Client: My target is a Pseudomonas tail fiber assembly protein: MEISVMATKAIEETSGVAATEPPQVIIESIQKRKDGTYVVINNGYPYHATLNETPDVYQQVLDMIKDGAEVADYAEPVMVKPSPAEAATDEYNRLRGVADFTIAPLQDAVELDEATEKEITDLKAWKQYRVLLSRVSLQPGYPNTIKWPSAPE
My starting design is an 88-residue minibinder: MTLKELADILDELYREFYAILGSDDSPEEQFRQLEDLLKRTREVYAKLEELERNGFDSRVLKYAMVDARDLIAYVMYAIEYADFMRRQ

Computed backbone of the complex, before any changes:
Amino acid sequence: MEISVMATKAIEETSGVAATEPPQVIIESIQKRKDGTYVVINNGYPYHATLNETPDVYQQVLDMIKDGAEVADYAEPVMVKPSPAEAATDEYNRLRGVADFTIAPLQDAVELDEATEKEITDLKAWKQYRVLLSRVSLQPGYPNTIKWPSAPE
Amino acid sequence: MTLKELADILDELYREFYAILGSDDSPEEQFRQLEDLLKRTREVYAKLEELERNGFDSRVLKYAMVDARDLIAYVMYAIEYADFMRRQ
């Protein structure tokens, strides 16, 4: 199981439901682990409910179960340690996405002759950053040791 | 805190995450490191939410909030795995 697939599924499953409910503490999707702890969605966040570390949430989960809440079995994770190349690709894609979306409106403003001086400066900085991102795979240490460029202001 | 400062912290948290996963540390050490990472990531997410509630409207803020939520989920999954492995 890939790490990114798990996170994507968690976000998709929570985004459509929790946003419209009444204001109160919301615990959802109670899944029981073999060790007697629970994994839940707590106010839209994935949350591990344990007696020792999160006693209030853990007790609330127990109370809900006593009151008839459904409990599924938690599928214990099976995780493949990512290769350095897989980690580098994932980080590149994440950073490139921010750059592309930031650049698009700045580029539009320049093309329309409507850019402020700050927008022109910002566009150049973000394009320089994107160029450095595109060259990360050319670094001598890639993919084991990578010097990631710093995002602009 | 500014959006830039929060985004830089989030980028460092992502790099820490991959470093923990790629390390040869024991599952017990990875579990502890991941729990600390989760706490810090939740703090970043809360501060990003504060910026949004205060009316900050930016495509970069939207992406940072998604990236922070994603990292919370990744770290939660990795914590469960490390916890399972340390109990073996």
Where does it sit?

Consultant: Its first and third helices lie against the target helix carrying E91, R94 and F101, with further contacts around target M79 and the target's termini. All structures and binding effects here are computed predictions, not laboratory measurements.

Client: With that design as the baseline, is K4→E, L21→V and Y74→H harmful or helpful?

Consultant: Very harmful, the predictions suggest. No reliable pose emerges. Binder K4 hydrogen-bonds to the target A151 backbone, L21 touches target I3, M79 and P82, and Y74 lies against the target's N-terminus. Glutamate might repel target E153, but any of these mutations could be responsible.

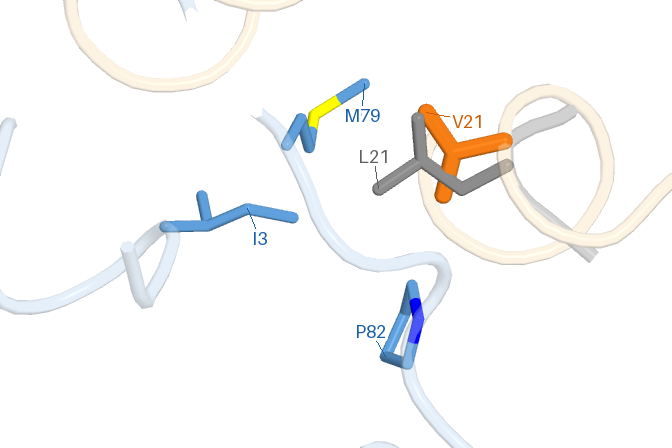
L21→V overlaid on the baseline pose near target I3, M79 and P82, with the old side chain gray, the new orange and target residues blue. Here and below, any dashes link polar atoms that lie close in one sampled model; only those that persist from model to model count as bonds in the text.

Client: Would a K4→Q, F17→M and R69→S variant beat the baseline?

Consultant: It is predicted to fall far short, again without a dependable pose. Binder F17 touches target I3, while R69 has no stable partner. Both variants so far remove the positive charge at binder position 4, which is suggestive but inconclusive.

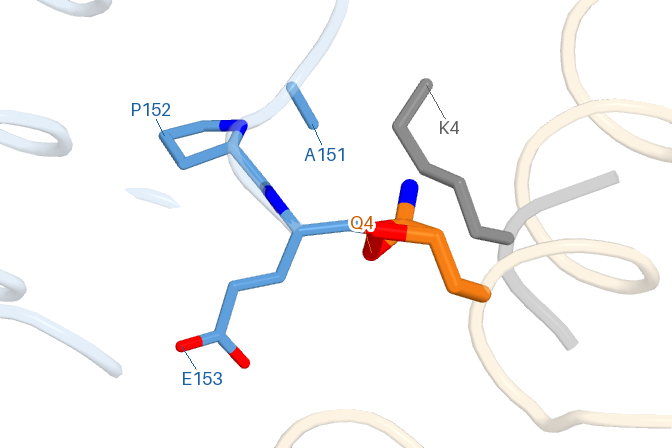
K4→Q beside target A151, P152 and E153.

Client: What is the net effect of D11→E?

Consultant: A large predicted loss, with no convincing pose. Binder D11 forms a salt bridge with target R94. Glutamate keeps the charge, so its extra length is the likely problem.

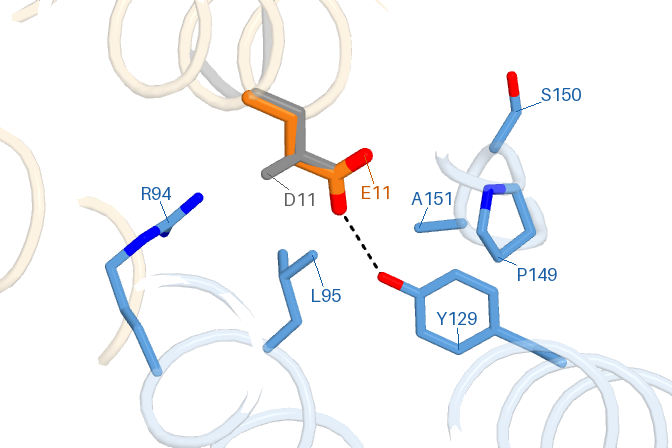
D11→E near target R94, L95 and Y129.

Client: Does E35→D strengthen, weaken or preserve binding?

Consultant: Preserves it, by this estimate. Neither acid makes a lasting contact with the target, and the baseline stays.

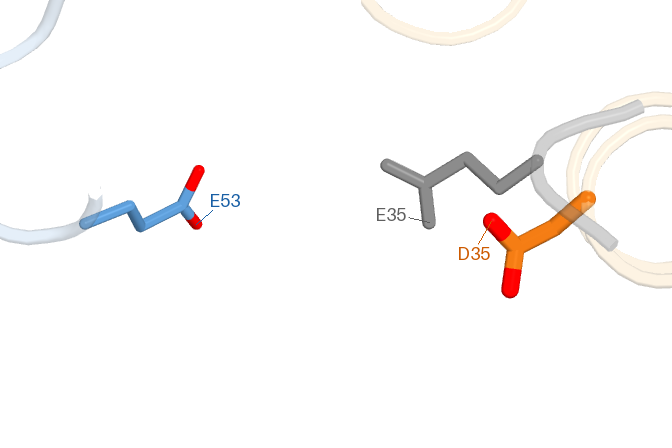
E35→D with target E53.

Client: Do R59→Q, D67→E and Y74→A together harm or help?

Consultant: They are predicted to help, giving a new baseline. Binder E67 keeps the salt bridge to target R94. Q59 still touches target F101 but loses its backbone hydrogen bond, and A74 only grazes the target's N-terminus. Binder Y18 gains a hydrogen bond to target E91. These contacts don't reveal which mutation helps.

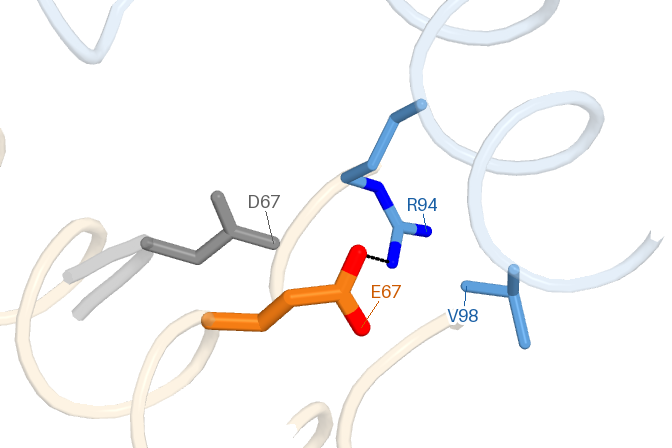
D67→E beside target R94 and V98.

Client: Would Q59→R bind better than that?

Consultant: Most likely, according to the prediction, and it carries forward. Arginine's longer reach restores the hydrogen bond to the target F101 backbone and the contact with target P105. The previous gain therefore probably came from the other mutations.

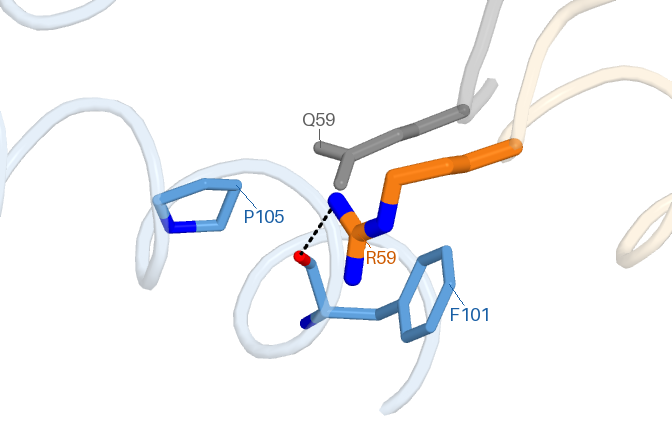
Q59→R beside target F101 and P105.

Client: What is the net result of Y14→W, Y18→R and A74→Y?

Consultant: A predicted gain, so all three enter the baseline. Binder W14 rests against target R94, as the tyrosine did. R18 keeps the contacts with target A87, D90 and E91 and adds a salt bridge to E91, despite the like charge of target R94 nearby. Binder Y74 meets target S4 and A7. The credit can't be divided.

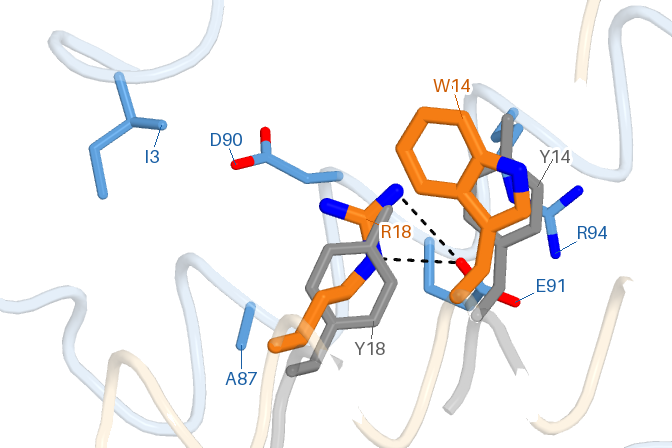
Y18→R and Y14→W near target A87, D90, E91 and R94.

Client: What is your estimate for R18→Q, D24→E and R59→K?

Consultant: Much weaker predicted binding, with no trustworthy pose. The mutations disturb binder R18's salt bridge to target E91, D24's to target K81, and R59's hydrogen bond to target F101. Any of these could matter.

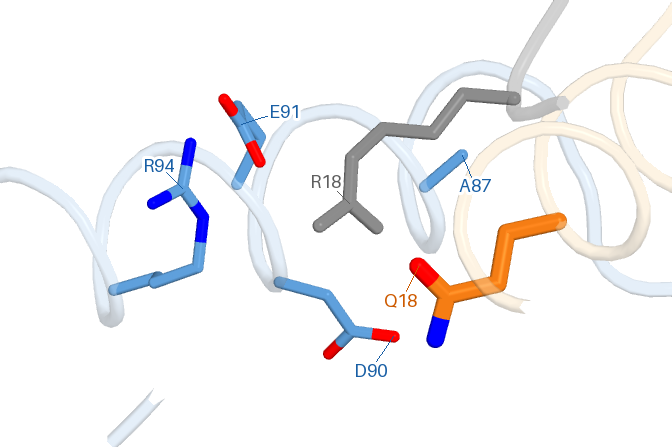
R18→Q near target A87, D90, E91 and R94.

Client: Is R18→Y alone harmful or helpful?

Consultant: Very harmful, as modelled. The pose moves, the salt bridge to target E91 disappears, and tyrosine touches only target D90. With W14 present, a positive charge seems to suit this acidic patch much better.

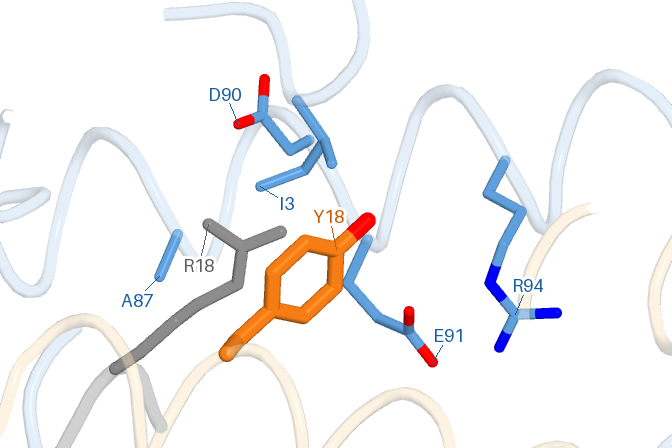
R18→Y near target A87, D90, E91 and R94.

Client: Would D70→N outdo the baseline?

Consultant: It is expected to, and becomes the baseline. The aspartate only brushes target I11, whereas asparagine lies against target Y47 and hydrogen-bonds to it. The binder repositions, bringing its L21 onto target Y45 and its R42 into a salt bridge with target E53. A neutral amide is probably easier to bury here than a charge.

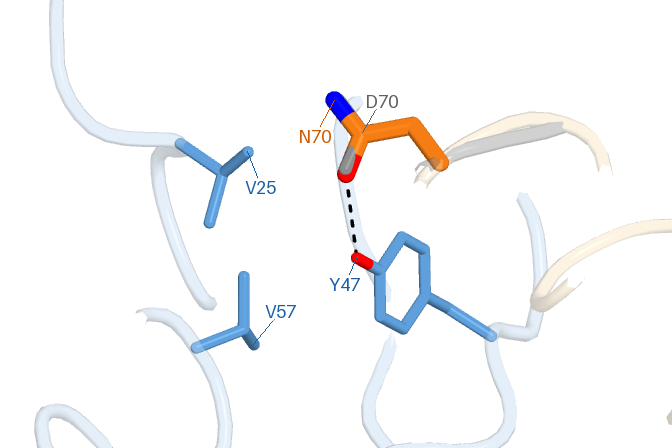
D70→N near target V25, Y47 and V57, with the earlier binder overlaid on the new pose.

Client: What do V60→F, Y74→H and M76→K do overall?

Consultant: They bring a large predicted loss. In the baseline, binder Y74 now hydrogen-bonds to target N42 and nestles against target Y45, P46 and Y47, while binder M76 touches target H48. Neither replacement holds a contact, which plausibly outweighs F60 adding target V98 to its contact with W126.

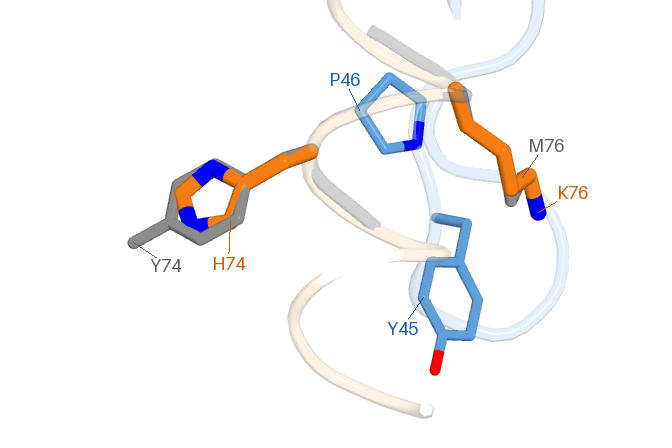
Y74→H and M76→K near target Y45 and P46, with the earlier binder overlaid on the new pose.

Client: Do A73→S, A78→V and Y81→F strengthen, weaken or preserve binding?

Consultant: Weaken it, by this estimate. Binder F81 keeps the contacts with target P77, V78 and M79, and binder V78 meets M79 more fully. However, S73 loses the backbone hydrogen bond to target H48, and binder N70 lets go of target Y47. Serine may crowd that strand, though it isn't tested alone.

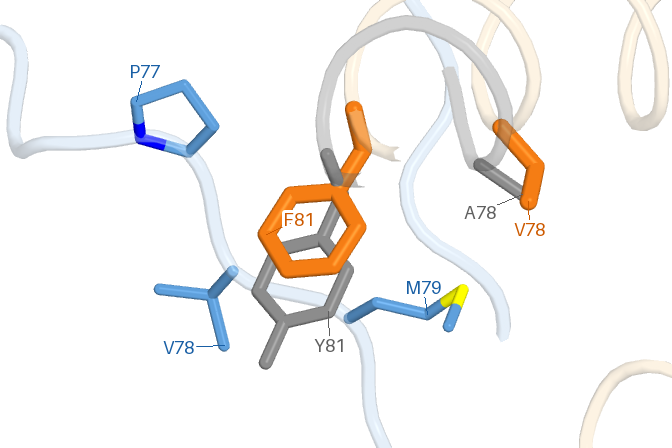
Y81→F and A78→V beside target P77, V78 and M79.

Client: Does F84→Y harm or help?

Consultant: Neither, in the prediction, so F84 stays. Both rings lie against target E76 and P77. The hydroxyl adds a hydrogen bond to E76, perhaps merely replacing one with water.

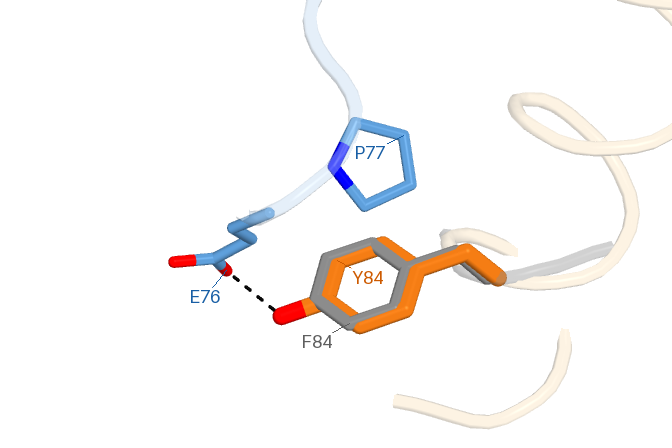
F84→Y beside target E76 and P77.

Client: If A73→G were built, would it beat the baseline?

Consultant: The prediction says yes, and it is kept. Glycine gives up alanine's contact with target Y47 but retains the backbone hydrogen bond to target H48. Binder Y77 now reaches Y47, and binder R69 and E80 gain contacts with target D56 and Y74, respectively. Losing the methyl probably lets the helix settle closer.

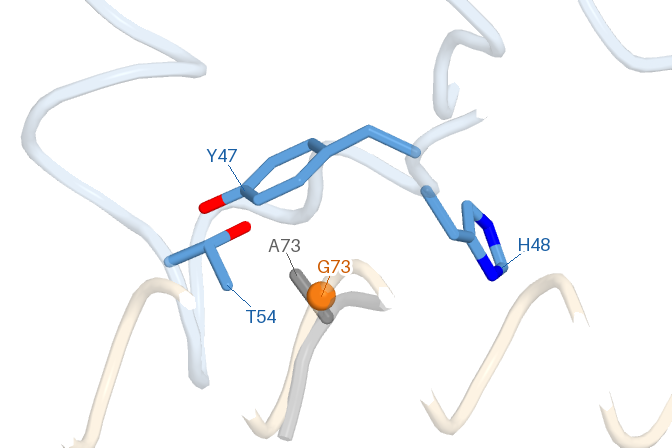
A73→G near target Y47, H48 and T54.

Client: What is the net effect of D11→N?

Consultant: No appreciable change is predicted, so D11 remains. A hydrogen bond to target R94 replaces the salt bridge, suggesting that a short polar side chain matters more than charge.

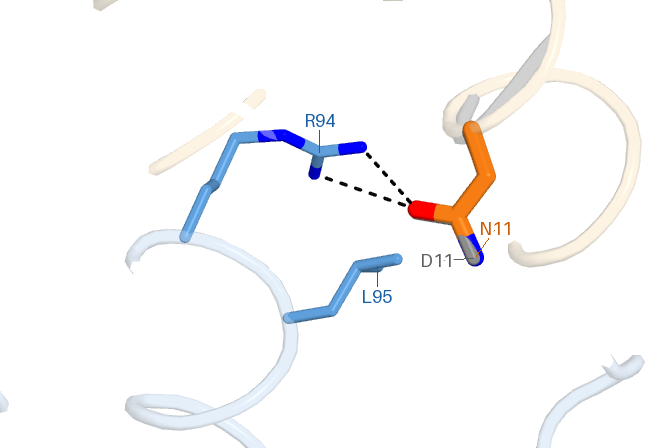
D11→N beside target R94 and L95.

Client: And your best estimate for D11→Y?

Consultant: Greatly weakened binding, by this estimate. Tyrosine touches target L95 but forfeits the salt bridge to target R94. Binder K4 and D8 lose their hydrogen bonds to target S150, and binder R15 its salt bridge to target E91. The ring seems too bulky, disturbing its neighbors.

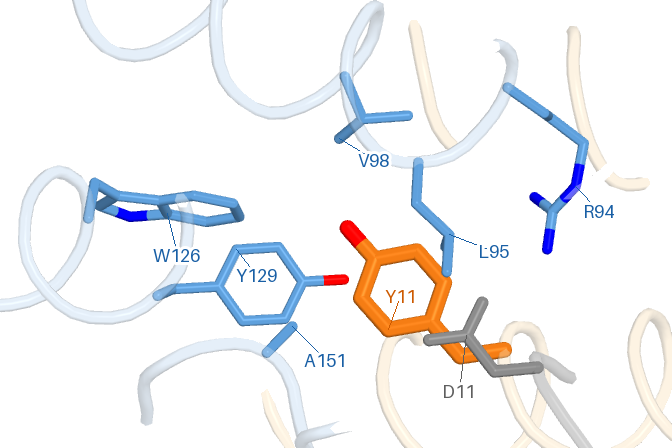
D11→Y among target R94, L95, V98 and W126.

Client: Is D11→Y with R18→Y and I72→T harmful or helpful?

Consultant: Very harmful, by prediction. Binder Y18 hydrogen-bonds to target D90 and R94, and T72 touches target T54 as well as E53. But the salt bridges from binder positions 11, 18 and 24 vanish. Each tyrosine also fares badly alone, so they are the likelier causes.

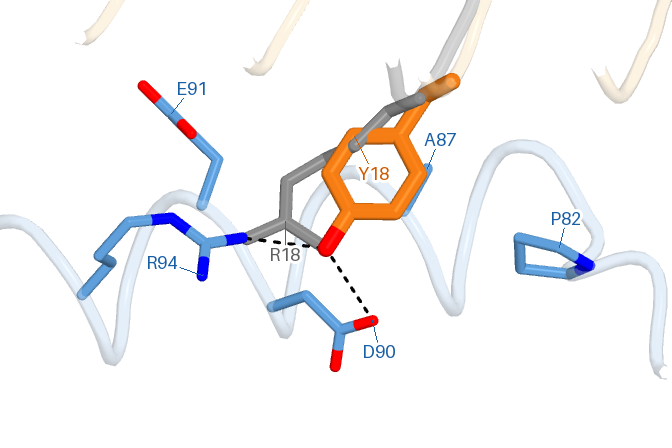
R18→Y near target P82, A87, D90, E91 and R94.

Client: Which design comes out best?

Consultant: The A73→G variant, which also carries Y14→W, Y18→R, D67→E and D70→N. It has a confidently modelled interface and is predicted to bind far better than the starting design: MTLKELADILDELWREFRAILGSDDSPEEQFRQLEDLLKRTREVYAKLEELERNGFDSRVLKYAMVEARNLIGYVMYAIEYADFMRRQ

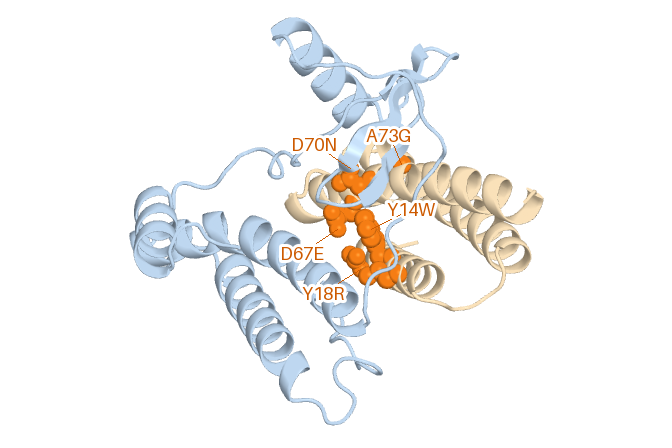
The final complex, with the target pale blue, the binder pale orange and side chains that differ from the start as orange spheres.

Client: So what does this target want from a binder?

Consultant: Along the target's helix, the predictions favor arginines at binder positions 15 and 18 for target E91, and at 59 for the target F101 backbone. Target R94 is met by a short polar residue at binder 11, an aromatic at 14 and an acid at 67.

Against the target's strands, they favor asparagine at binder 70, glycine at 73 and tyrosine at 74. Binder Y63, Y77 and Y81 supply broad aromatic contact, and binder 84 accepts phenylalanine or tyrosine.

Avoid long or bulky side chains at binder 11, tyrosine in place of R18 and aspartate at 70. Replacing binder K4 or M76, or putting histidine at 74 or serine at 73, also looks risky, though that evidence comes only from combined mutations.